A nanobody against a glyoxalase-like protein

The starting design was a nanobody (VHH) of 112 residues, set against a glyoxalase-like domain-containing protein from Alphaproteobacteria. Residues are numbered sequentially along each chain, not by an antibody scheme.

Target sequence: MRFTLELDHLAVVARTLEEGCSYVEAVLGAELSSGGKHDDMGTHNKLLSLGPDVYLEVIAIDPSAPKPKHRRWFNLDTYVGAPRMMNWICRTDDLDAALEEAPPGSGREMWLTRGDMRWQMAVPEFGKLPFDDASPALIHWGNSAHPSGRLPDHGFRLVRLDVFHPRAGELVDAFPSINRLQTTSVREGPEKRLIATIATPEGNRILA

Starting nanobody: EVQLVESGGGLVQAGGSLRLSCVASGIIEDIEVMAWYRQPPGNERDWVATIGEKFTVDADSVKGRFTVSRDNAKNTLYLQMNSLEPEDTATYYCWDFSDIIWGQGTLVTVSS

Co-folded model of the target and the binder:
Amino acid sequence: MRFTLELDHLAVVARTLEEGCSYVEAVLGAELSSGGKHDDMGTHNKLLSLGPDVYLEVIAIDPSAPKPKHRRWFNLDTYVGAPRMMNWICRTDDLDAALEEAPPGSGREMWLTRGDMRWQMAVPEFGKLPFDDASPALIHWGNSAHPSGRLPDHGFRLVRLDVFHPRAGELVDAFPSINRLQTTSVREGPEKRLIATIATPEGNRILA
Amino acid sequence: EVQLVESGGGLVQAGGSLRLSCVASGIIEDIEVMAWYRQPPGNERDWVATIGEKFTVDADSVKGRFTVSRDNAKNTLYLQMNSLEPEDTATYYCWDFSDIIWGQGTLVTVSS
């Protein structure tokens, strides 16, 4: 028995939502749609459709939320610096099976909510995924509708995601299913980076 | 190696104006996104304004008072600051998203 694995969304992490959105909006020439609050994690987001099956998230700590007793996802509790694309998220139809293949430290299954949506995600104990977050987060939507169905589609599309890491070969050996993703490559590079090429109505743009 | 050098800071009375410059050495880029940040004394850096190819976004705290612009031929980013308030006192930094580097900073002091 195997599992499906597909690119679900990309995440730009920022210290504040306003700051993170300023970067993404300046790169793409588009205003992001409202998202919501993640009560369990004390974060909030804004979103942009990248088509029917993929979206872009800008996520930051919600200053109005109490600090949770655990580390926040996306390494947000210790994030410093300007907004950057730090994480990518893959969806699966079997989170247990996907976690059996994924590198150690890919997280523990948690039920999460945002508004009326409920889903499972593997959340790492200390907020950071293996290989400096070059390994993808894993999500299972179950019977919930995918967020892209609720987002306006303004014609932005992911052309390619390039994931760079000094130990990219080790990552692929540990998690071979990520090689089956059609628009994503995992490559060796001098430092961890995520680089998205996004088609916009005014041409391709790089978000990193 | 790319380096960013800010200039134009100084002491100014409340209500006054200053224009900051940030000169990038080495690399000419066709499309880049840059930003101004500021670090008030004893505090963390705060975002001020972001500029892309055709789009600018200002933080609410400076909207209508500050204007970001650039001259790509000179590799220079500008911040025009008007109606300065004492709360604008900070070291101002430019940031280059493409090269992931900060400038050295220029101090702006606004006296009451």

All structures were predicted, and every effect came from comparing modelled interfaces, not from measurement.

The nanobody lay along a target helix spanning Glu18 to Val27, using both its framework and its CDR loops. Its Tyr37, Trp47, Thr50 and Val57 gathered around the target's Glu18, Glu19 and Ser22, while its Val33 and Phe55 met the helix near Ala26. From CDR3, Trp95 and Phe97 reached a target loop at Ala82 and Pro83. The binder's Glu44, Glu53 and Lys54 formed salt bridges with the target's Arg15, Arg205 and Glu202, respectively. This design served as the first lead.

1. The first round changed the binder's valine 33 to serine. The valine, in CDR1, had rested against Tyr23, Ala26 and Val27 of the target helix. The variant showed a loss of predicted affinity and was set aside. It could not be placed reliably on the target, so its contacts were unknown. A small polar side chain was probably a poor substitute for a branched hydrocarbon on this largely nonpolar patch.

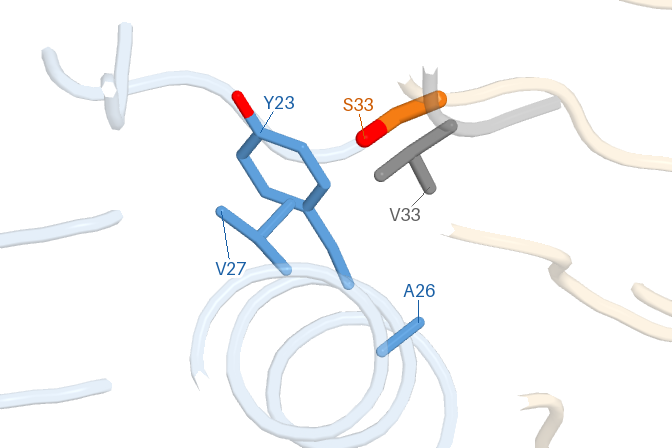
Valine 33 to serine beside the target's Tyr23, Ala26 and Val27, with the old side chain gray, the new one orange and target residues blue. In every panel, a dashed line is a polar contact in that particular model; the text goes by what most predictions agree on, which may be fewer bonds.

2. In CDR2, phenylalanine 55 was changed to tyrosine. The phenylalanine had lain against the target's Ala26. Under this change, predicted affinity rose sharply, and the variant became the current lead. Tyr55 touched the target's Glu25 and Gly29 as well as Ala26. The broader contact may explain the gain, and a ring with a polar tip plausibly suited a surface that included a glutamate, although no hydrogen bond appeared in this model.

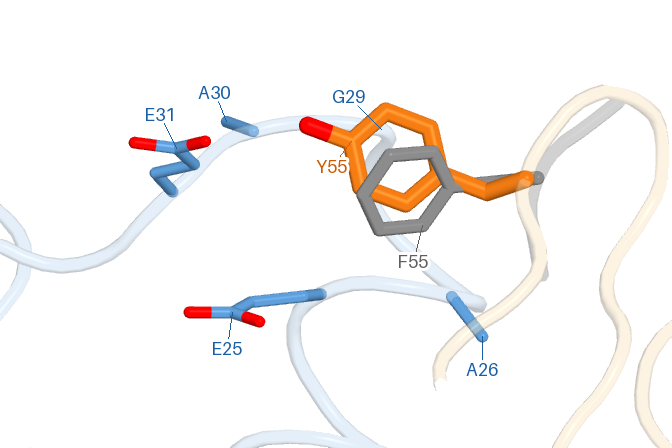
Phenylalanine 55 to tyrosine, with the target's Glu25, Ala26, Gly29, Ala30 and Glu31.

3. Glycine 52, a CDR2 residue that only grazed the target's Ala26, was changed to serine. The modelled interaction suffered, and the glycine stayed. Ser52 pressed against Ala26 and hydrogen-bonded to its backbone, but the binder's Lys54 now lay close to the target's Arg205. Repulsion between these positive charges may have outweighed the new bond.

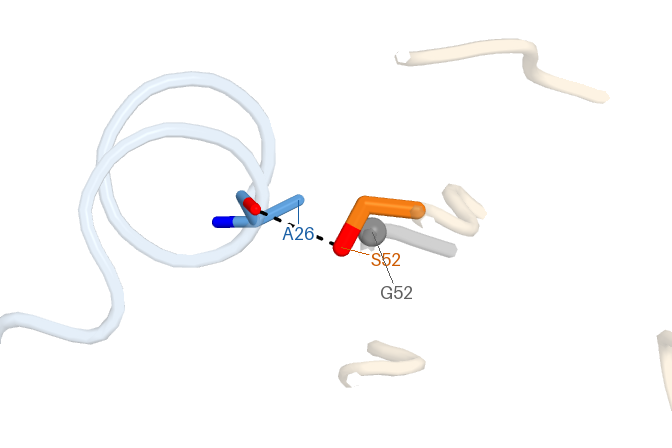
Glycine 52 to serine, with the target's Ala26.

4. The same glycine 52, at the fringe of the target's Ala26, was changed to leucine. The result was a large loss of predicted affinity, and the current lead stood. No dependable binding pose emerged. The likely reason was crowding, since a gap that accommodated glycine or serine may have had no room for leucine.

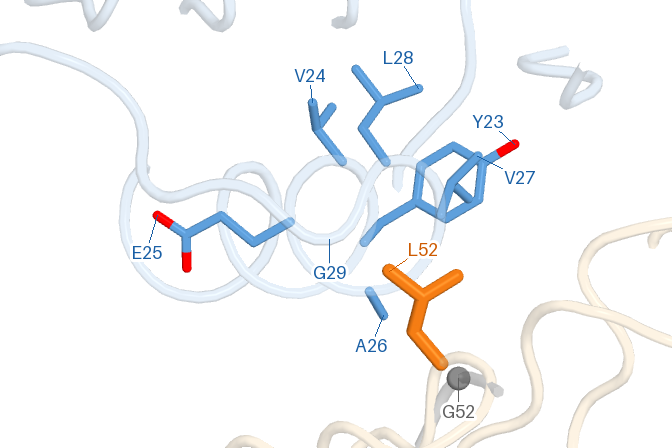
Glycine 52 to leucine, with the variant laid onto the earlier design's pose beside target residues Tyr23 through Gly29.

5. Alanine 59 of CDR2, which just brushed the target's Glu18, was changed to tyrosine. Predicted affinity hardly moved, and the change was not kept. The nanobody shifted its pose, with Tyr59 contacting the target's Glu19, Ala82 and Pro83 and hydrogen-bonding to Glu19 and the backbone of Gly81. The binder's Tyr37 gained a hydrogen bond to the target's Arg193, and its Glu44 and Arg45 formed salt bridges with Arg84 and Glu191, respectively. The new arrangement was apparently an alternative of similar quality, despite its added contacts.

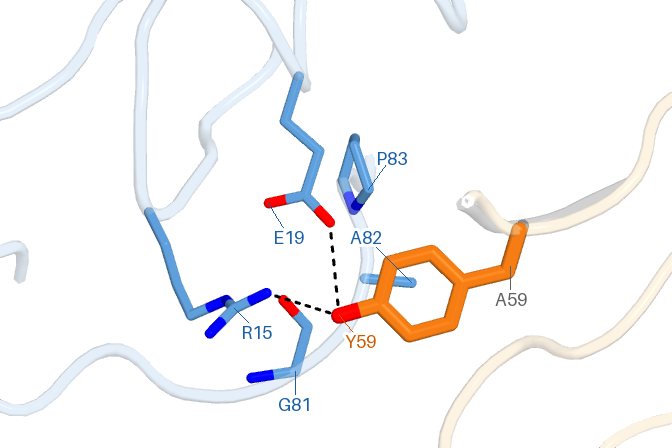
Alanine 59 to tyrosine, with the old binder laid onto the new pose near the target's Arg15, Glu19, Gly81, Ala82 and Pro83.

6. Valine 57, which sat in CDR2 against the target's Ser22, was changed to threonine. The predicted interaction benefited, and this variant took over as the current lead. Thr57 leaned on Ser22 just as the valine had, so the contacts did not explain the improvement. Threonine has nearly the shape of valine with a hydroxyl in place of one methyl, which may have been more comfortable in polar surroundings.

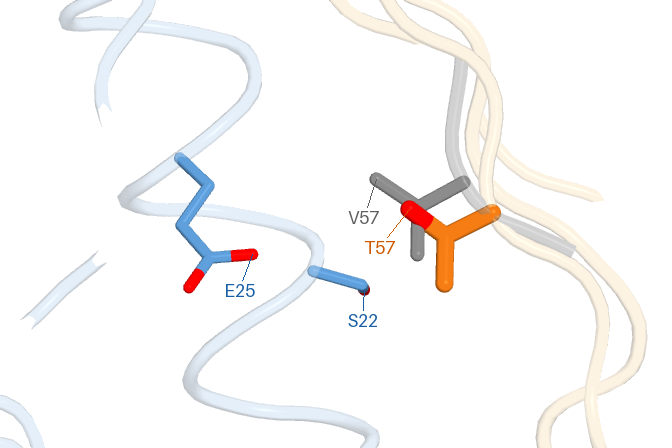
Valine 57 to threonine, with the target's Ser22 and Glu25.

7. In CDR3, isoleucine 100 was changed to glutamate. The isoleucine had lain against Arg84 and Arg193, both on target strands. The variant gained predicted affinity and became the current lead. Glu100 formed salt bridges with both arginines, though it also came near the target's Glu191. Pairing a carboxylate with two positive charges seemed to be worth more than that repulsion cost.

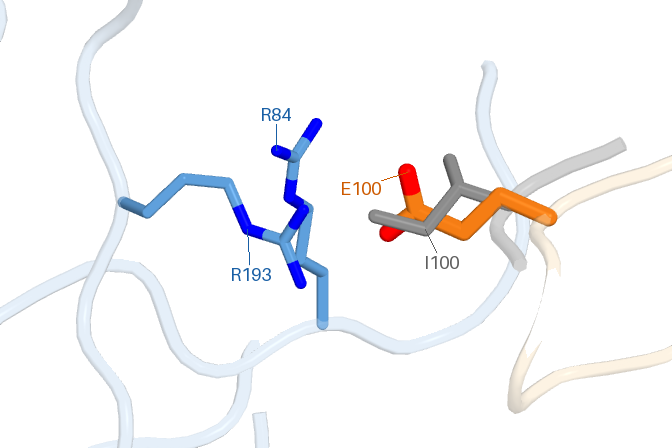
Isoleucine 100 to glutamate, with the target's Arg84 and Arg193.

8. Alanine 59, in marginal contact with the target's Glu18, was changed to valine. Modelled affinity stayed about level, and the alanine was retained. Val59 found no lasting partner. The binder's Asp46 gained a salt bridge with the target's Arg15, while its Asp60 lost a backbone hydrogen bond to Glu18, and the two effects may have cancelled.

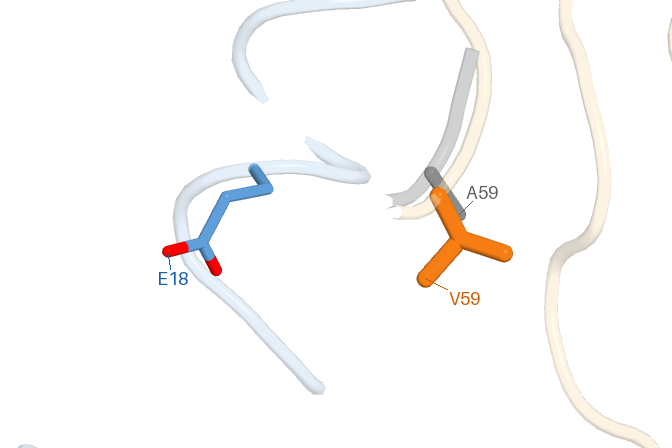
Alanine 59 to valine, with the target's Glu18.

9. The change of glycine 52 to serine was repeated, now in a lead carrying Thr57 and Glu100. The glycine still only skimmed the target's Ala26. The predicted interaction was essentially unaffected, and the change was dropped. Ser52 again touched Ala26 and bonded to its backbone. The binder's Lys54 gained contact with the target's Glu202, but its Glu53 lost the salt bridge to Arg205. In both backgrounds, serine appeared to buy its hydrogen bond by disturbing the charged residues next to it.

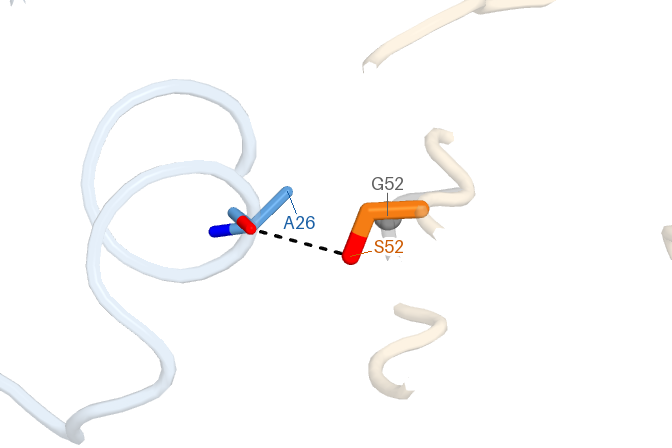
Glycine 52 to serine, with the target's Ala26.

10. Alanine 59, at the edge of the target's Glu18, was changed to lysine. The variant was roughly at parity in predicted affinity and was not adopted. Despite its opposite charge, Lys59 only grazed Glu18 and formed no salt bridge, while the binder's Glu44 settled against the target's Arg15. With three quite different replacements making little difference, position 59 appeared to be peripheral.

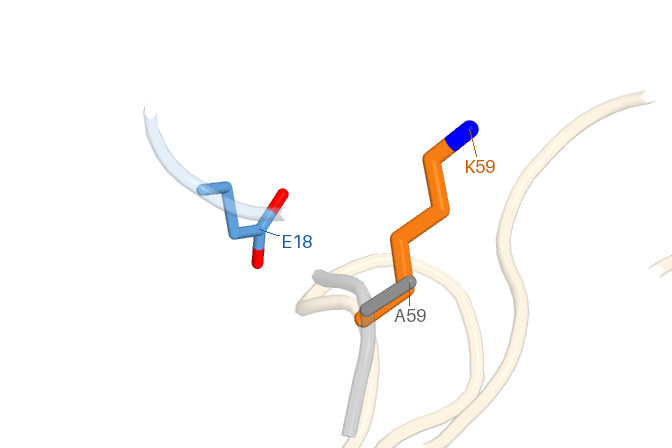
Alanine 59 to lysine, with the target's Glu18.

11. Threonine 50 of CDR2 was changed to leucine. The threonine had fitted against the target's Ser22 and hydrogen-bonded to it. Under this change, predicted affinity fell steeply, and the current lead was kept. The variant had no reliable pose. Leucine removed the hydroxyl and added bulk close to the helix, and either could have been responsible.

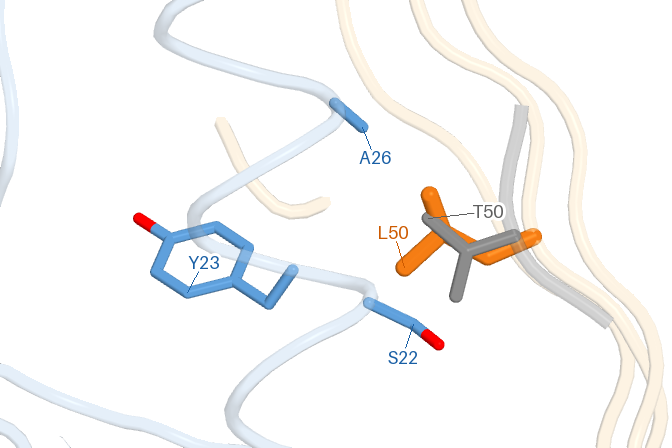
Threonine 50 to leucine, with the target's Ser22, Tyr23 and Ala26.

12. Phenylalanine 97 of CDR3 was changed to leucine. Its ring had bridged the target's helix and loop by touching both Tyr23 and Pro83. The modelled interaction suffered badly, so the phenylalanine remained. No convincing complex was obtained. Aromatic rings stack well against tyrosine and proline, and leucine, though also hydrophobic, probably lacked the reach and flat face to do the same.

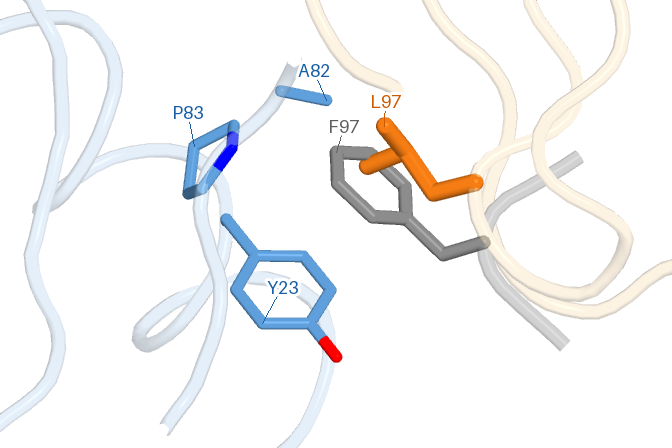
Phenylalanine 97 to leucine, with the target's Tyr23, Ala82 and Pro83.

13. Threonine 50, the hydrogen-bonding partner of the target's Ser22, was changed to tyrosine. The variant showed a large loss of predicted affinity and was discarded. Its placement on the target was uncertain. Tyrosine carries a hydroxyl, but at the far end of a large ring. Together with the leucine result, this suggested that the site needed a compact side chain, perhaps with its hydroxyl close to the backbone.

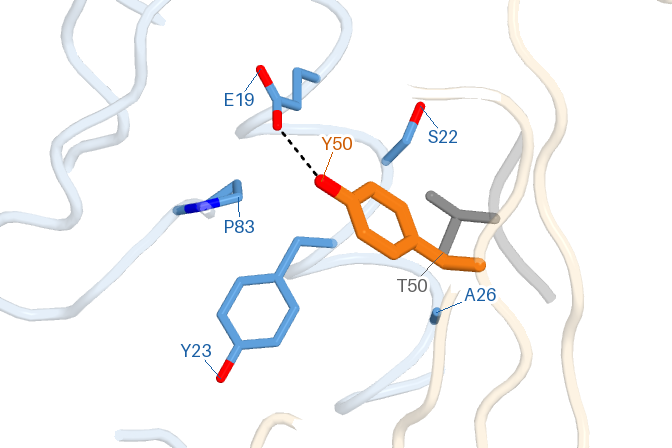
Threonine 50 to tyrosine, with the target's Glu19, Ser22, Tyr23, Ala26 and Pro83.

14. Tryptophan 95, which rested in CDR3 against the target's Ala82, was changed to asparagine. Predicted affinity barely moved, and the current lead stood. Asn95 made no consistent contact, and the binder's Glu100 lost both salt bridges along with its unfavorable approach to Glu191. In exchange, the binder's Phe97 made a backbone hydrogen bond to Arg84, its Asp99 met Gly81, and its Tyr55 touched Ala26. CDR3 seemed to have resettled in a way that offset the losses.

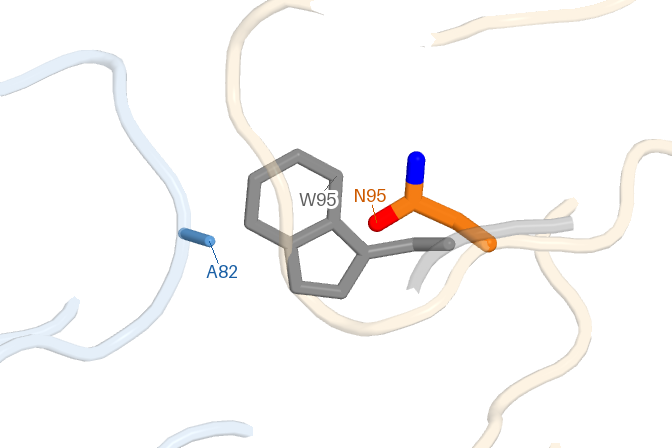
Tryptophan 95 to asparagine, with the target's Ala82.

15. Threonine 57, lying against the target's Ser22, was changed to alanine. The predicted interaction was largely unaffected, and the threonine was retained. Ala57 scarcely reached Ser22, but the binder's Tyr55 gained contact with Ser22 and Ala26 and a hydrogen bond to Glu25. The salt bridge from the binder's Glu53 to Arg205 was lost. Since alanine did about as well as threonine, the earlier gain may have owed more to removing valine's nonpolar bulk than to adding a hydroxyl.

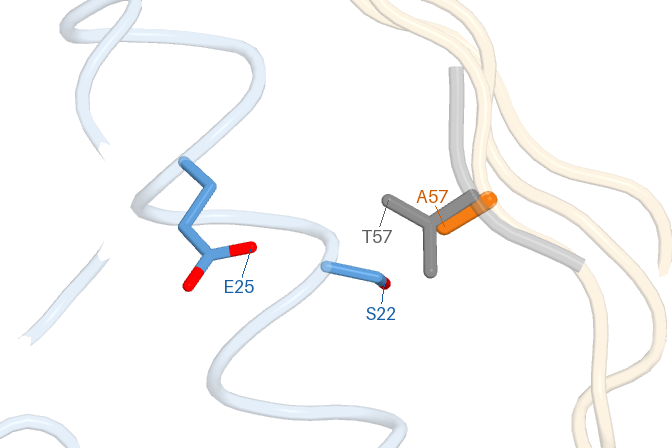
Threonine 57 to alanine, with the target's Ser22 and Glu25.

The best design was the lead from round 7, which carried phenylalanine 55 to tyrosine, valine 57 to threonine and isoleucine 100 to glutamate. Its interface was modelled with confidence, and its predicted affinity was far above that of the start.

Final nanobody: EVQLVESGGGLVQAGGSLRLSCVASGIIEDIEVMAWYRQPPGNERDWVATIGEKYTTDADSVKGRFTVSRDNAKNTLYLQMNSLEPEDTATYYCWDFSDEIWGQGTLVTVSS

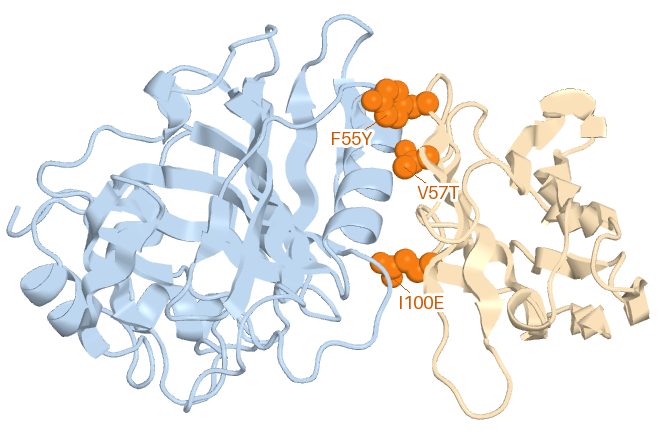
The whole final complex, with the target pale blue, the binder pale orange and the side chains that differ from the start as orange spheres.

The predictions favored a binder that fitted closely along the target helix and matched the charges around it. Three binder positions appeared to carry the interface: a nonpolar Val33 against Ala26 and Val27, a compact Thr50 hydrogen-bonded to Ser22, and an aromatic Phe97 between Tyr23 and Pro83. Beyond these, the models preferred tyrosine at 55 beside the target's Glu25, threonine or alanine at 57 beside Ser22, and glutamate at 100 facing Arg84 and Arg193. The framework contacts with Arg15, Glu18 and Glu19 persisted in the best design, but those binder residues were never varied. Position 59 was permissive, and position 95 tolerated asparagine. The predictions argued against bulky side chains at 50 and 52, where glycine was never bettered, and against serine at 33 or leucine at 97.